# Mutating a minibinder against a putative pre-16S rRNA nuclease

The target was a putative pre-16S rRNA nuclease from Chloroflexota.

Target sequence: MKCGHQPSLATPFSVSRPANSHSLSLGGRHVSRILAVDPGDKRHGLAISDPTGLIARPLLVLEHTSRAADVREIVLAAEKHEAGTIVVGIPYDIEGNPGPQARKALRLVEALCEITSIPVLTWDESGSTQAALQIRKSDQLLDARAAAVILQEYLNAQTD

Starting binder sequence: MSLEEYAREIVDNASDAALESTYENFREVYDLGILGDPKALERFLKNYEIVEKRYKEYLASKNQ

A model of the two together, with the target as the first chain:
Amino acid sequence: MKCGHQPSLATPFSVSRPANSHSLSLGGRHVSRILAVDPGDKRHGLAISDPTGLIARPLLVLEHTSRAADVREIVLAAEKHEAGTIVVGIPYDIEGNPGPQARKALRLVEALCEITSIPVLTWDESGSTQAALQIRKSDQLLDARAAAVILQEYLNAQTD
Amino acid sequence: MSLEEYAREIVDNASDAALESTYENFREVYDLGILGDPKALERFLKNYEIVEKRYKEYLASKNQ
């Protein structure tokens, strides 16, 4: 399958990109930056990790225009920031079913996989993450901050 | 492995450039104040302390 890397990250994978003389090794693995996408109807939030994969930060907000344009912009951001992995948040409902928003996010994943060789993973986001973010007040980067929270949860789970 | 043990292993094995970038990213996130969840904030602050300590040791070693 060209995309649809495991929704569960219990199965480890090796990523050797970018491989340079200063690559970080941890337990025999190379670590690279991870770009996260929090898809939305009108806007997508983007976040990026540091080179070691310890900390997520907000990156930017993409205004939705078309799925084709959106995925091109996401791939350009991933390339510009040298991300070796793209993680897309999927808002499954409390019963684990994909509602309309989750189906839209999954279609974005499919479109990404068609135009990039960068690994694209999914991450089950819960509503509690976005509720916690509301405490910090809304601003122009709210969607990017939500993406950073999602990416941080993904990064923290890798220590499991 | 705890989050603290994981962070220590990562920073101990990081290149100088990666360590510097990671420290600057922690400072940036701290200054933005975007973590409202108390558990997420606690984890962030613990990792930040580890990274900051390692970075300061790196700076000290450069000054001989």
């Amino acid at each position: 399958m060209k995309c649809g890397h495991q929704p569960s990250l219990a199965t480890p994978f090796s990523v050797s990109r970018p491989a340079n003389s200063h690559s970080l090794s941890l337990g025999g693995r190379h670590v690279s930056r991870i770009l996260a996408v929090d898809p939305g109807d009108k806007r997508h939030g983007l976040a990026i990790s540091d080179p070691t994969g310890l900390i997520a930060r907000p990156l930017l907000v993409l205004e939705h225009t078309s799925r084709a344009a959106d995925v091109r912009e996401i791939v350009l951001a991933a390339e510009k920031h040298e991300a070796g992995t793209i993680v897309v948040g999927i808002p499954y409902d409390i019963e684990g079913n994909p509602g309309p928003q989750a189906r839209k996010a999954l279609r974005l994943v499919e479109a990404l996989c068609e135009i990039t060789s960068i690994p694209v993973l999914t991450w089950d986001e819960s509503g509690s993450t976005q509720a916690a973010l509301q405490i910090r007040k809304s601003d122009q980067l709210l969607d990017a901050r939500a993406a950073a929270v999602i990416l941080q949860e993904y990064l923290n789970a890798q220590t499991d | 492995m705890s989050l603290e043990e994981y962070a220590r292993e990562i920073v101990d094995n990081a290149s100088d450039a990666a360590l510097e970038s990671t420290y600057e990213n922690f400072r940036e996130v701290y200054d933005l104040g975007i973590l409202g969840d108390p558990k997420a904030l606690e984890r962030f602050l613990k990792n930040y302390e580890i990274v900051e300590k390692r970075y300061k040791e790196y700076l000290a070693s450069k000054n001989q």

Every structure and every change in binding described here was predicted by computation, and none was checked by measurement.

## Trial 1: I34S

I34, in a binder loop, rested against the target's P58 and R145. Mutating it to serine was predicted to weaken binding. The variant could not be placed reliably on the target. A small hydroxyl side chain probably could not cover the proline ring and arginine stem as isoleucine had.

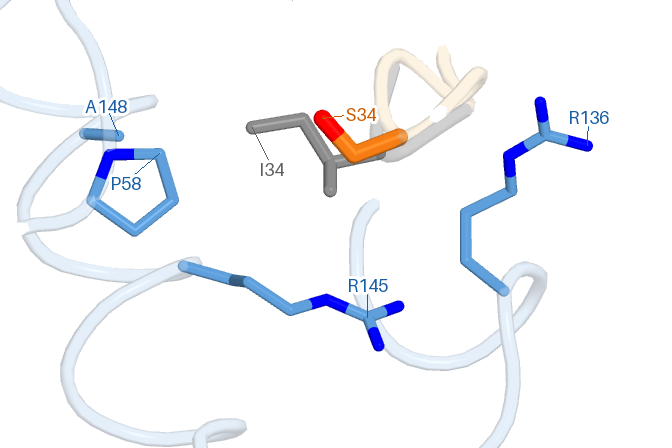
I34S laid onto the parent's pose near target P58, R136, R145 and A148, with the old side chain gray, the new one orange and target residues blue. These views use one predicted model apiece and draw its polar contacts as dashes; only those that persist from model to model count as bonds in the text.

## Trial 2: L35R

The next loop residue, L35, only grazed the target's R136. With L35R in place, predicted binding fell. No dependable pose emerged, so the cause is uncertain, though a new positive charge near R136 may have been repelled.

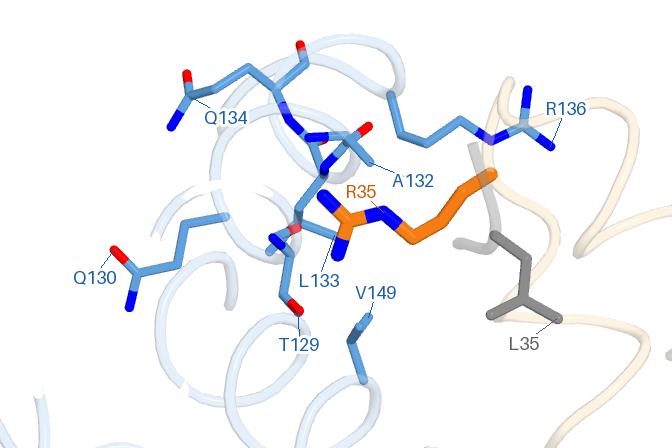
L35R laid onto the parent's pose, with target residues including A132, L133, Q134 and R136.

## Trial 3: R43F

R43, on the binder's third helix, made marginal contact with the target's N156. Per the model, R43F probably lowered affinity. The binding mode became uncertain. Phenylalanine has neither arginine's charge nor its hydrogen-bond donors, and was plausibly a poor partner for this polar patch.

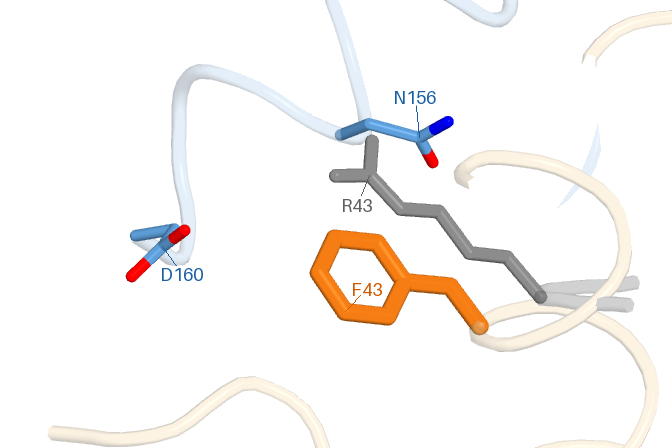
R43F beside target N156 and D160.

## Trial 4: S15A

S15 lay in a binder loop and had no persistent contact with the target. The S15A mutation weakened predicted binding. The variant found no convincing pose, and the parent's contacts do not explain why. Serine can stabilize a turn by hydrogen bonding to nearby backbone, so the cost may have arisen within the binder.

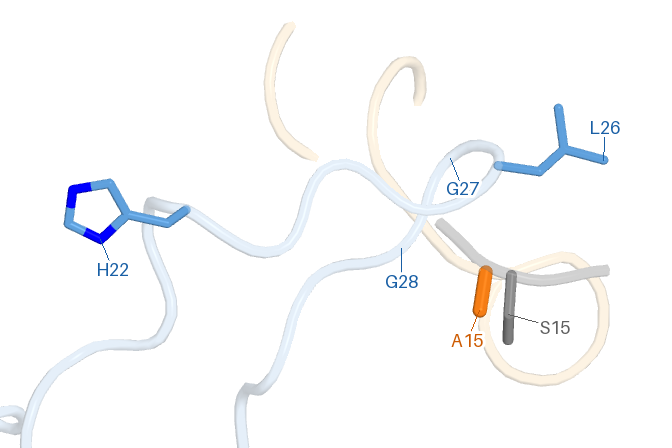
S15A with target H22, L26, G27 and G28.

## Trial 5: F44V

F44, on the third helix, leaned against the target's I55. With valine in its place, computed binding dropped, and the starting design remained the parent. The complex was poorly defined. Valine was probably too short to reach I55, and its branched side chain is also less comfortable in a helix.

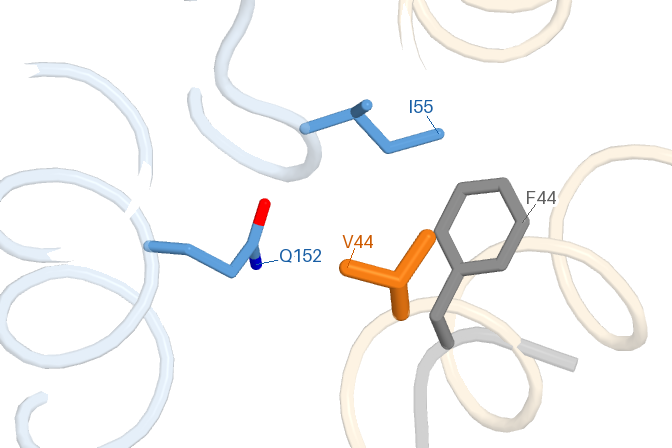
F44V near target I55 and Q152.

## Trial 6: Y6K

Y6, on the first helix, lay against the target's L54 and T159. According to the model, Y6K probably boosted affinity by a large margin, and the variant became the parent.

K6 hydrogen bonded to the backbone of target T159. The binder's R43 also engaged, settling against target N156 and hydrogen bonding to that residue's backbone and to T159. Meanwhile, binder T22 gave up its hydrogen bond to target T52. A flexible, positive side chain likely suited the exposed carbonyls at the end of this target helix better than a bulky ring, and part of the gain may have come through R43.

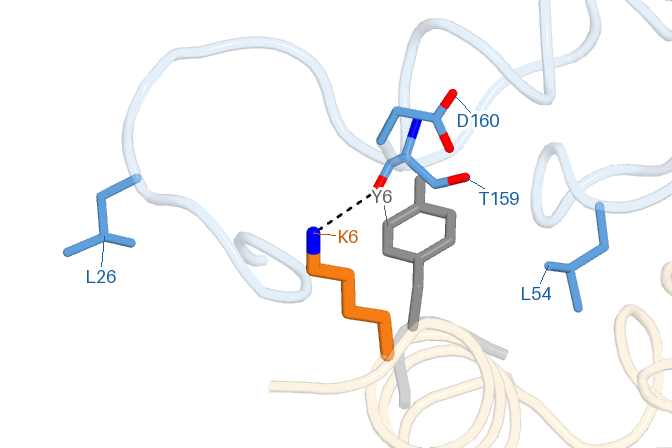
Y6K with target L26, L54, T159 and D160.

## Trial 7: N25F

N25, on the second helix, sat against the target's D50. Putting phenylalanine there was predicted to weaken binding.

The ring touched target I48, S49, D50, I55 and R57, but the binder shifted. Its I34 picked up target R57 and its R43 picked up Q152, while its A18, S21 and V29 lost their respective contacts with target P51, R33 and I55. Making room for the ring apparently cost more than the new packing returned.

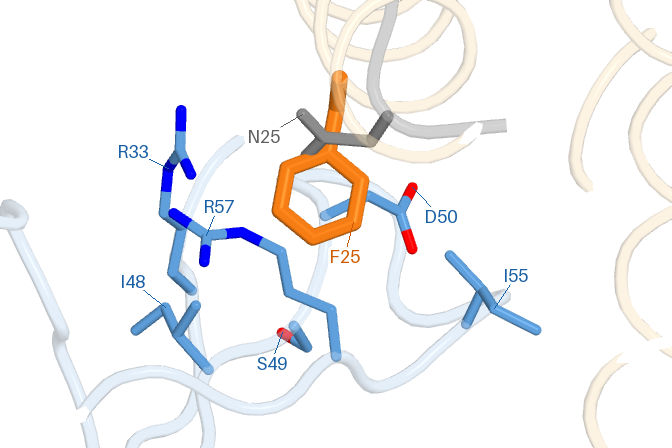
N25F among target R33, I48, S49, D50, I55 and R57.

## Trial 8: A18V

A18, also on the second helix, met the target's P51. With A18V in place, predicted binding fell sharply. Valine still touched P51, and binder A7 gained contact with target L54, so the contacts alone do not account for the loss. The fit against the proline may have been too close for a branched residue, or valine may have destabilized the helix.

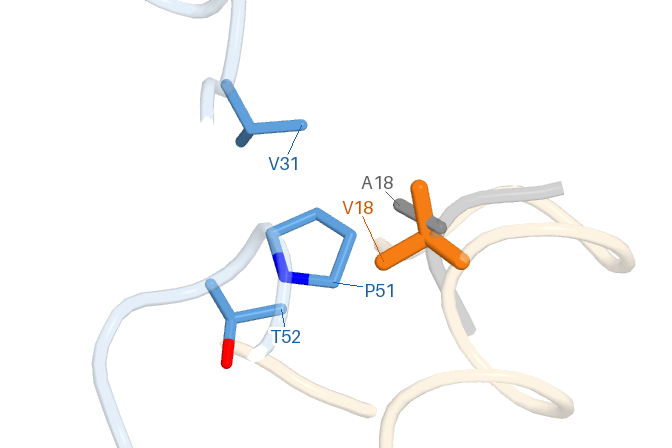
A18V beside target V31, P51 and T52.

## Trial 9: N25W

The parent's N25, still lying against target D50, was changed to tryptophan. Per the model, this probably lowered affinity a great deal. There was no trustworthy pose to inspect. Phenylalanine had already displaced the binder, so the heavier penalty for a larger ring suggested that space here was limited.

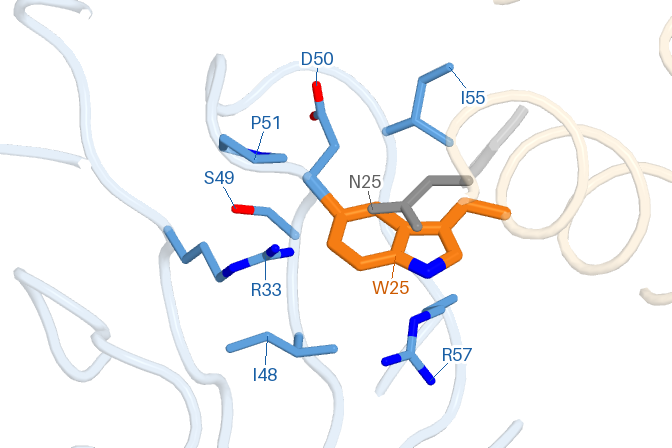
N25W with target residues including D50, P51, I55 and R57.

## Trial 10: T22V

T22, on the second helix, both touched the target's D50 and hydrogen bonded to it. T22V greatly weakened modelled binding. The binder no longer had a well-defined position. Valine is nearly the same shape as threonine, with a methyl in place of the hydroxyl, which pointed to the hydrogen bond with the carboxylate as the likely loss.

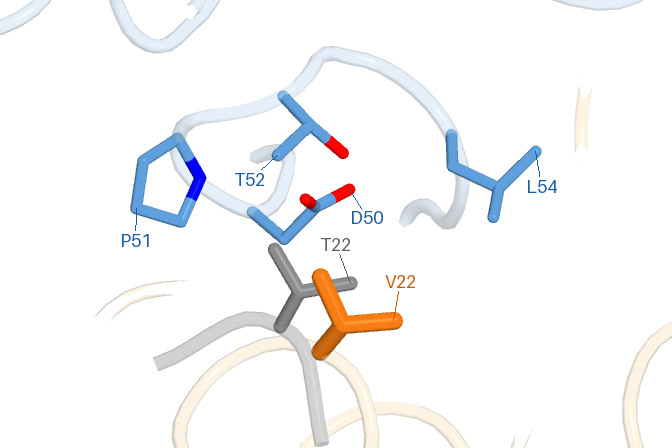
T22V near target D50, P51, T52 and L54.

## Trial 11: A40M

A40, on the third helix, made no lasting contact with the target. With methionine there, predicted binding rose, and A40M joined Y6K in the parent.

M40 reached V149, Q152 and E153 on a target helix. At target R57, binder N25 gained a contact and binder E28 lost a salt bridge. The long, flexible methionine probably filled space that alanine had left open, covering the valine and the aliphatic parts of its polar neighbors.

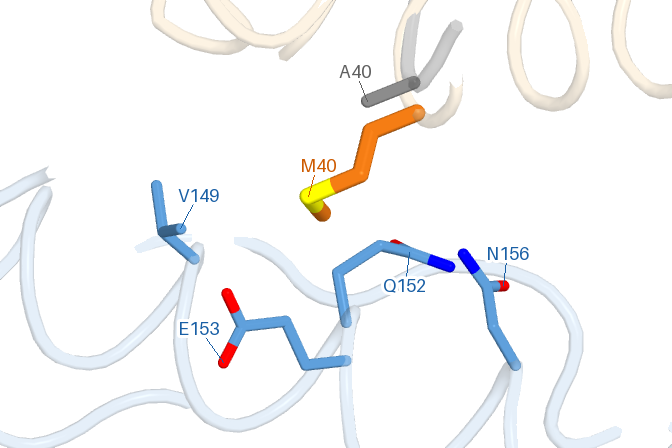
A40M with target V149, Q152, E153 and N156.

## Trial 12: S21E

S21, on the second helix, hydrogen bonded to the target's R33 and touched its P51. In the model, S21E probably raised affinity, and it was carried forward with Y6K and A40M. E21 kept the contact with P51 and formed a salt bridge with R33. Giving that arginine a negatively charged partner in place of a neutral hydroxyl was the likely source of the gain.

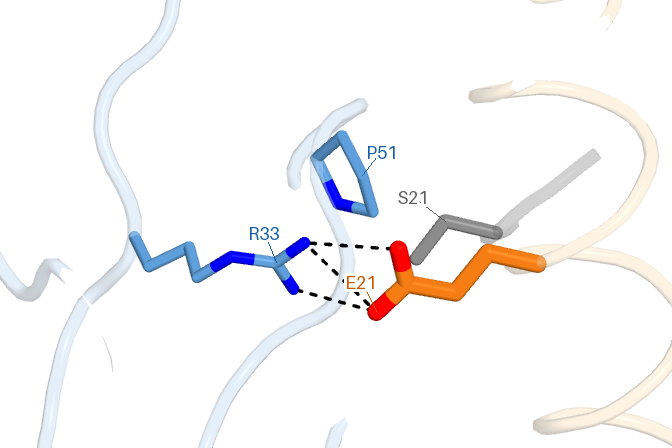
S21E beside target R33 and P51.

## Trial 13: S15L

The binder's loop residue S15 still had no stable partner on the target. Leucine at this position was predicted to weaken binding severely. As with alanine, no reliable pose was found, and no lost contact of the serine explained it. That both small and large nonpolar residues did worse suggested that the loop depended on serine for its shape.

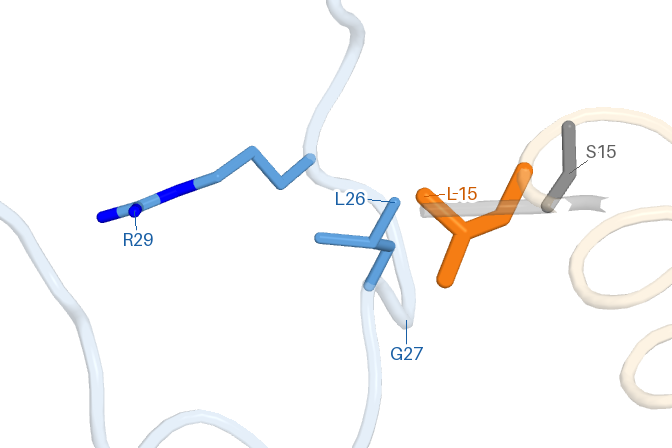
S15L with target L26, G27 and R29.

## Trial 14: L3A

L3, early in the first helix, brushed the target's T159 and D160. With L3A in place, computed binding stayed about level, and the parent was kept.

A3 still grazed T159. Binder K6 added packing against target T159 and a hydrogen bond to the backbone of D160, while binder N25 and I34 lost contact with target R57 and V149, respectively. Either these changes offset one another or the leucine had contributed little.

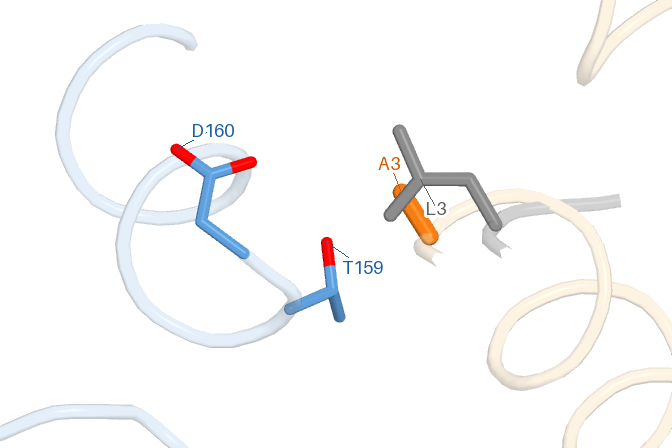
L3A near target T159 and D160.

## Trial 15: D37N

D37, in a binder loop, touched the target's A132 and shared a backbone-to-backbone hydrogen bond with it. Per the model, D37N probably left affinity much as it was, and it was not adopted. N37 had no consistent target contact, which suggested that this residue's hold on A132 added little.

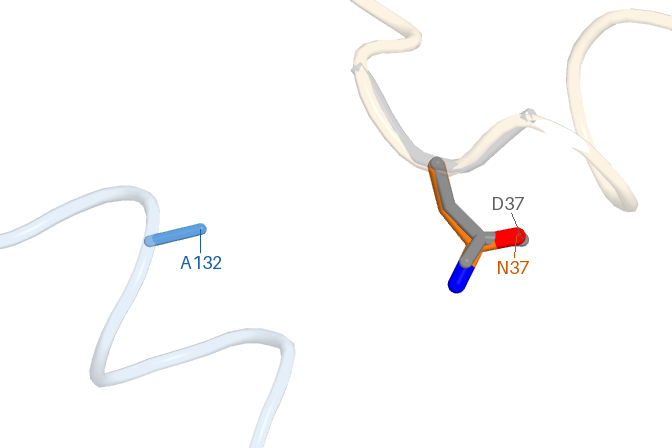
D37N beside target A132.

## Trial 16: R43N

In the parent, R43 lay against target N156, hydrogen bonded to its backbone and to T159, and formed a salt bridge with target D160. R43N weakened predicted binding, so arginine stayed.

N43 only skimmed N156, and binder K6 lost its hydrogen bond to the T159 backbone. New contacts from binder L3 to target N156 and from binder A7 to target L54 did not compensate. Asparagine is polar but short and neutral, so together with R43F this suggested a need for arginine's reach and charge.

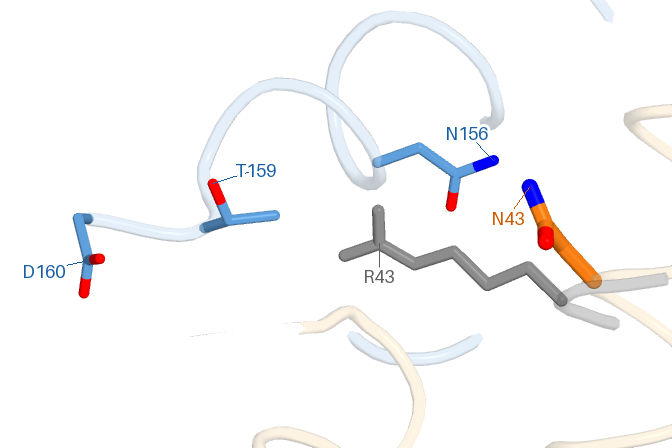
R43N with target N156, T159 and D160.

## The best design and what the target favors

The best design carried Y6K, S21E and A40M. It was predicted to bind far better than the starting design, and its interface was modelled with confidence.

Final binder sequence: MSLEEKAREIVDNASDAALEETYENFREVYDLGILGDPKMLERFLKNYEIVEKRYKEYLASKNQ

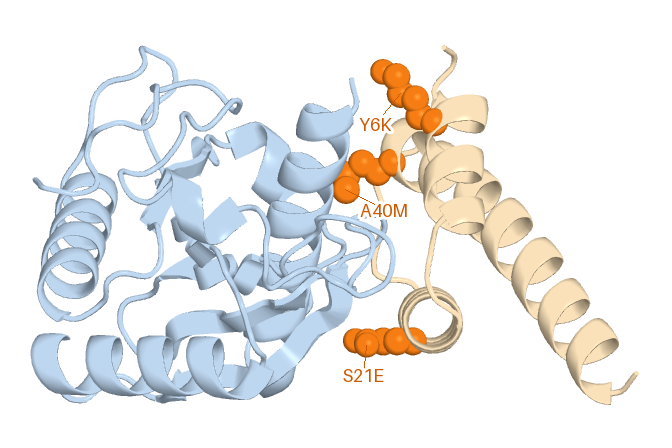
The whole final complex, with the target pale blue, the binder pale orange and the side chains changed by Y6K, S21E and A40M as orange spheres.

The predictions favored a binder that covers the target's L54, I55 and P58 with nonpolar side chains, here I10, F26, V29, L32 and F44. Of these only F44 was mutated, and it did better than valine. A second patch, around target R145, V149, Q152 and E153, favored a hydrophobic residue at binder position 34 and a long, flexible one such as methionine at 40.

Around that packing, the predictions favored well-matched polar groups. The end of the target helix, from N156 to D160, suited long, positive hydrogen-bond donors at binder positions 6 and 43, with lysine at 6 giving the largest predicted gain. Target R33 suited a carboxylate at binder position 21, and target D50 a hydroxyl at 22. Binder positions 3 and 37 tolerated the mutations tried.

On the binder, the predictions argued against aromatic rings at 25, valine in place of the small alanine at 18, arginine at 35, neutral residues at 43 and nonpolar replacements for the loop serine at 15. Added bulk was favored where there seemed to be room to fill, as at 40, and disfavored where it moved the binder off its other contacts, as at 25.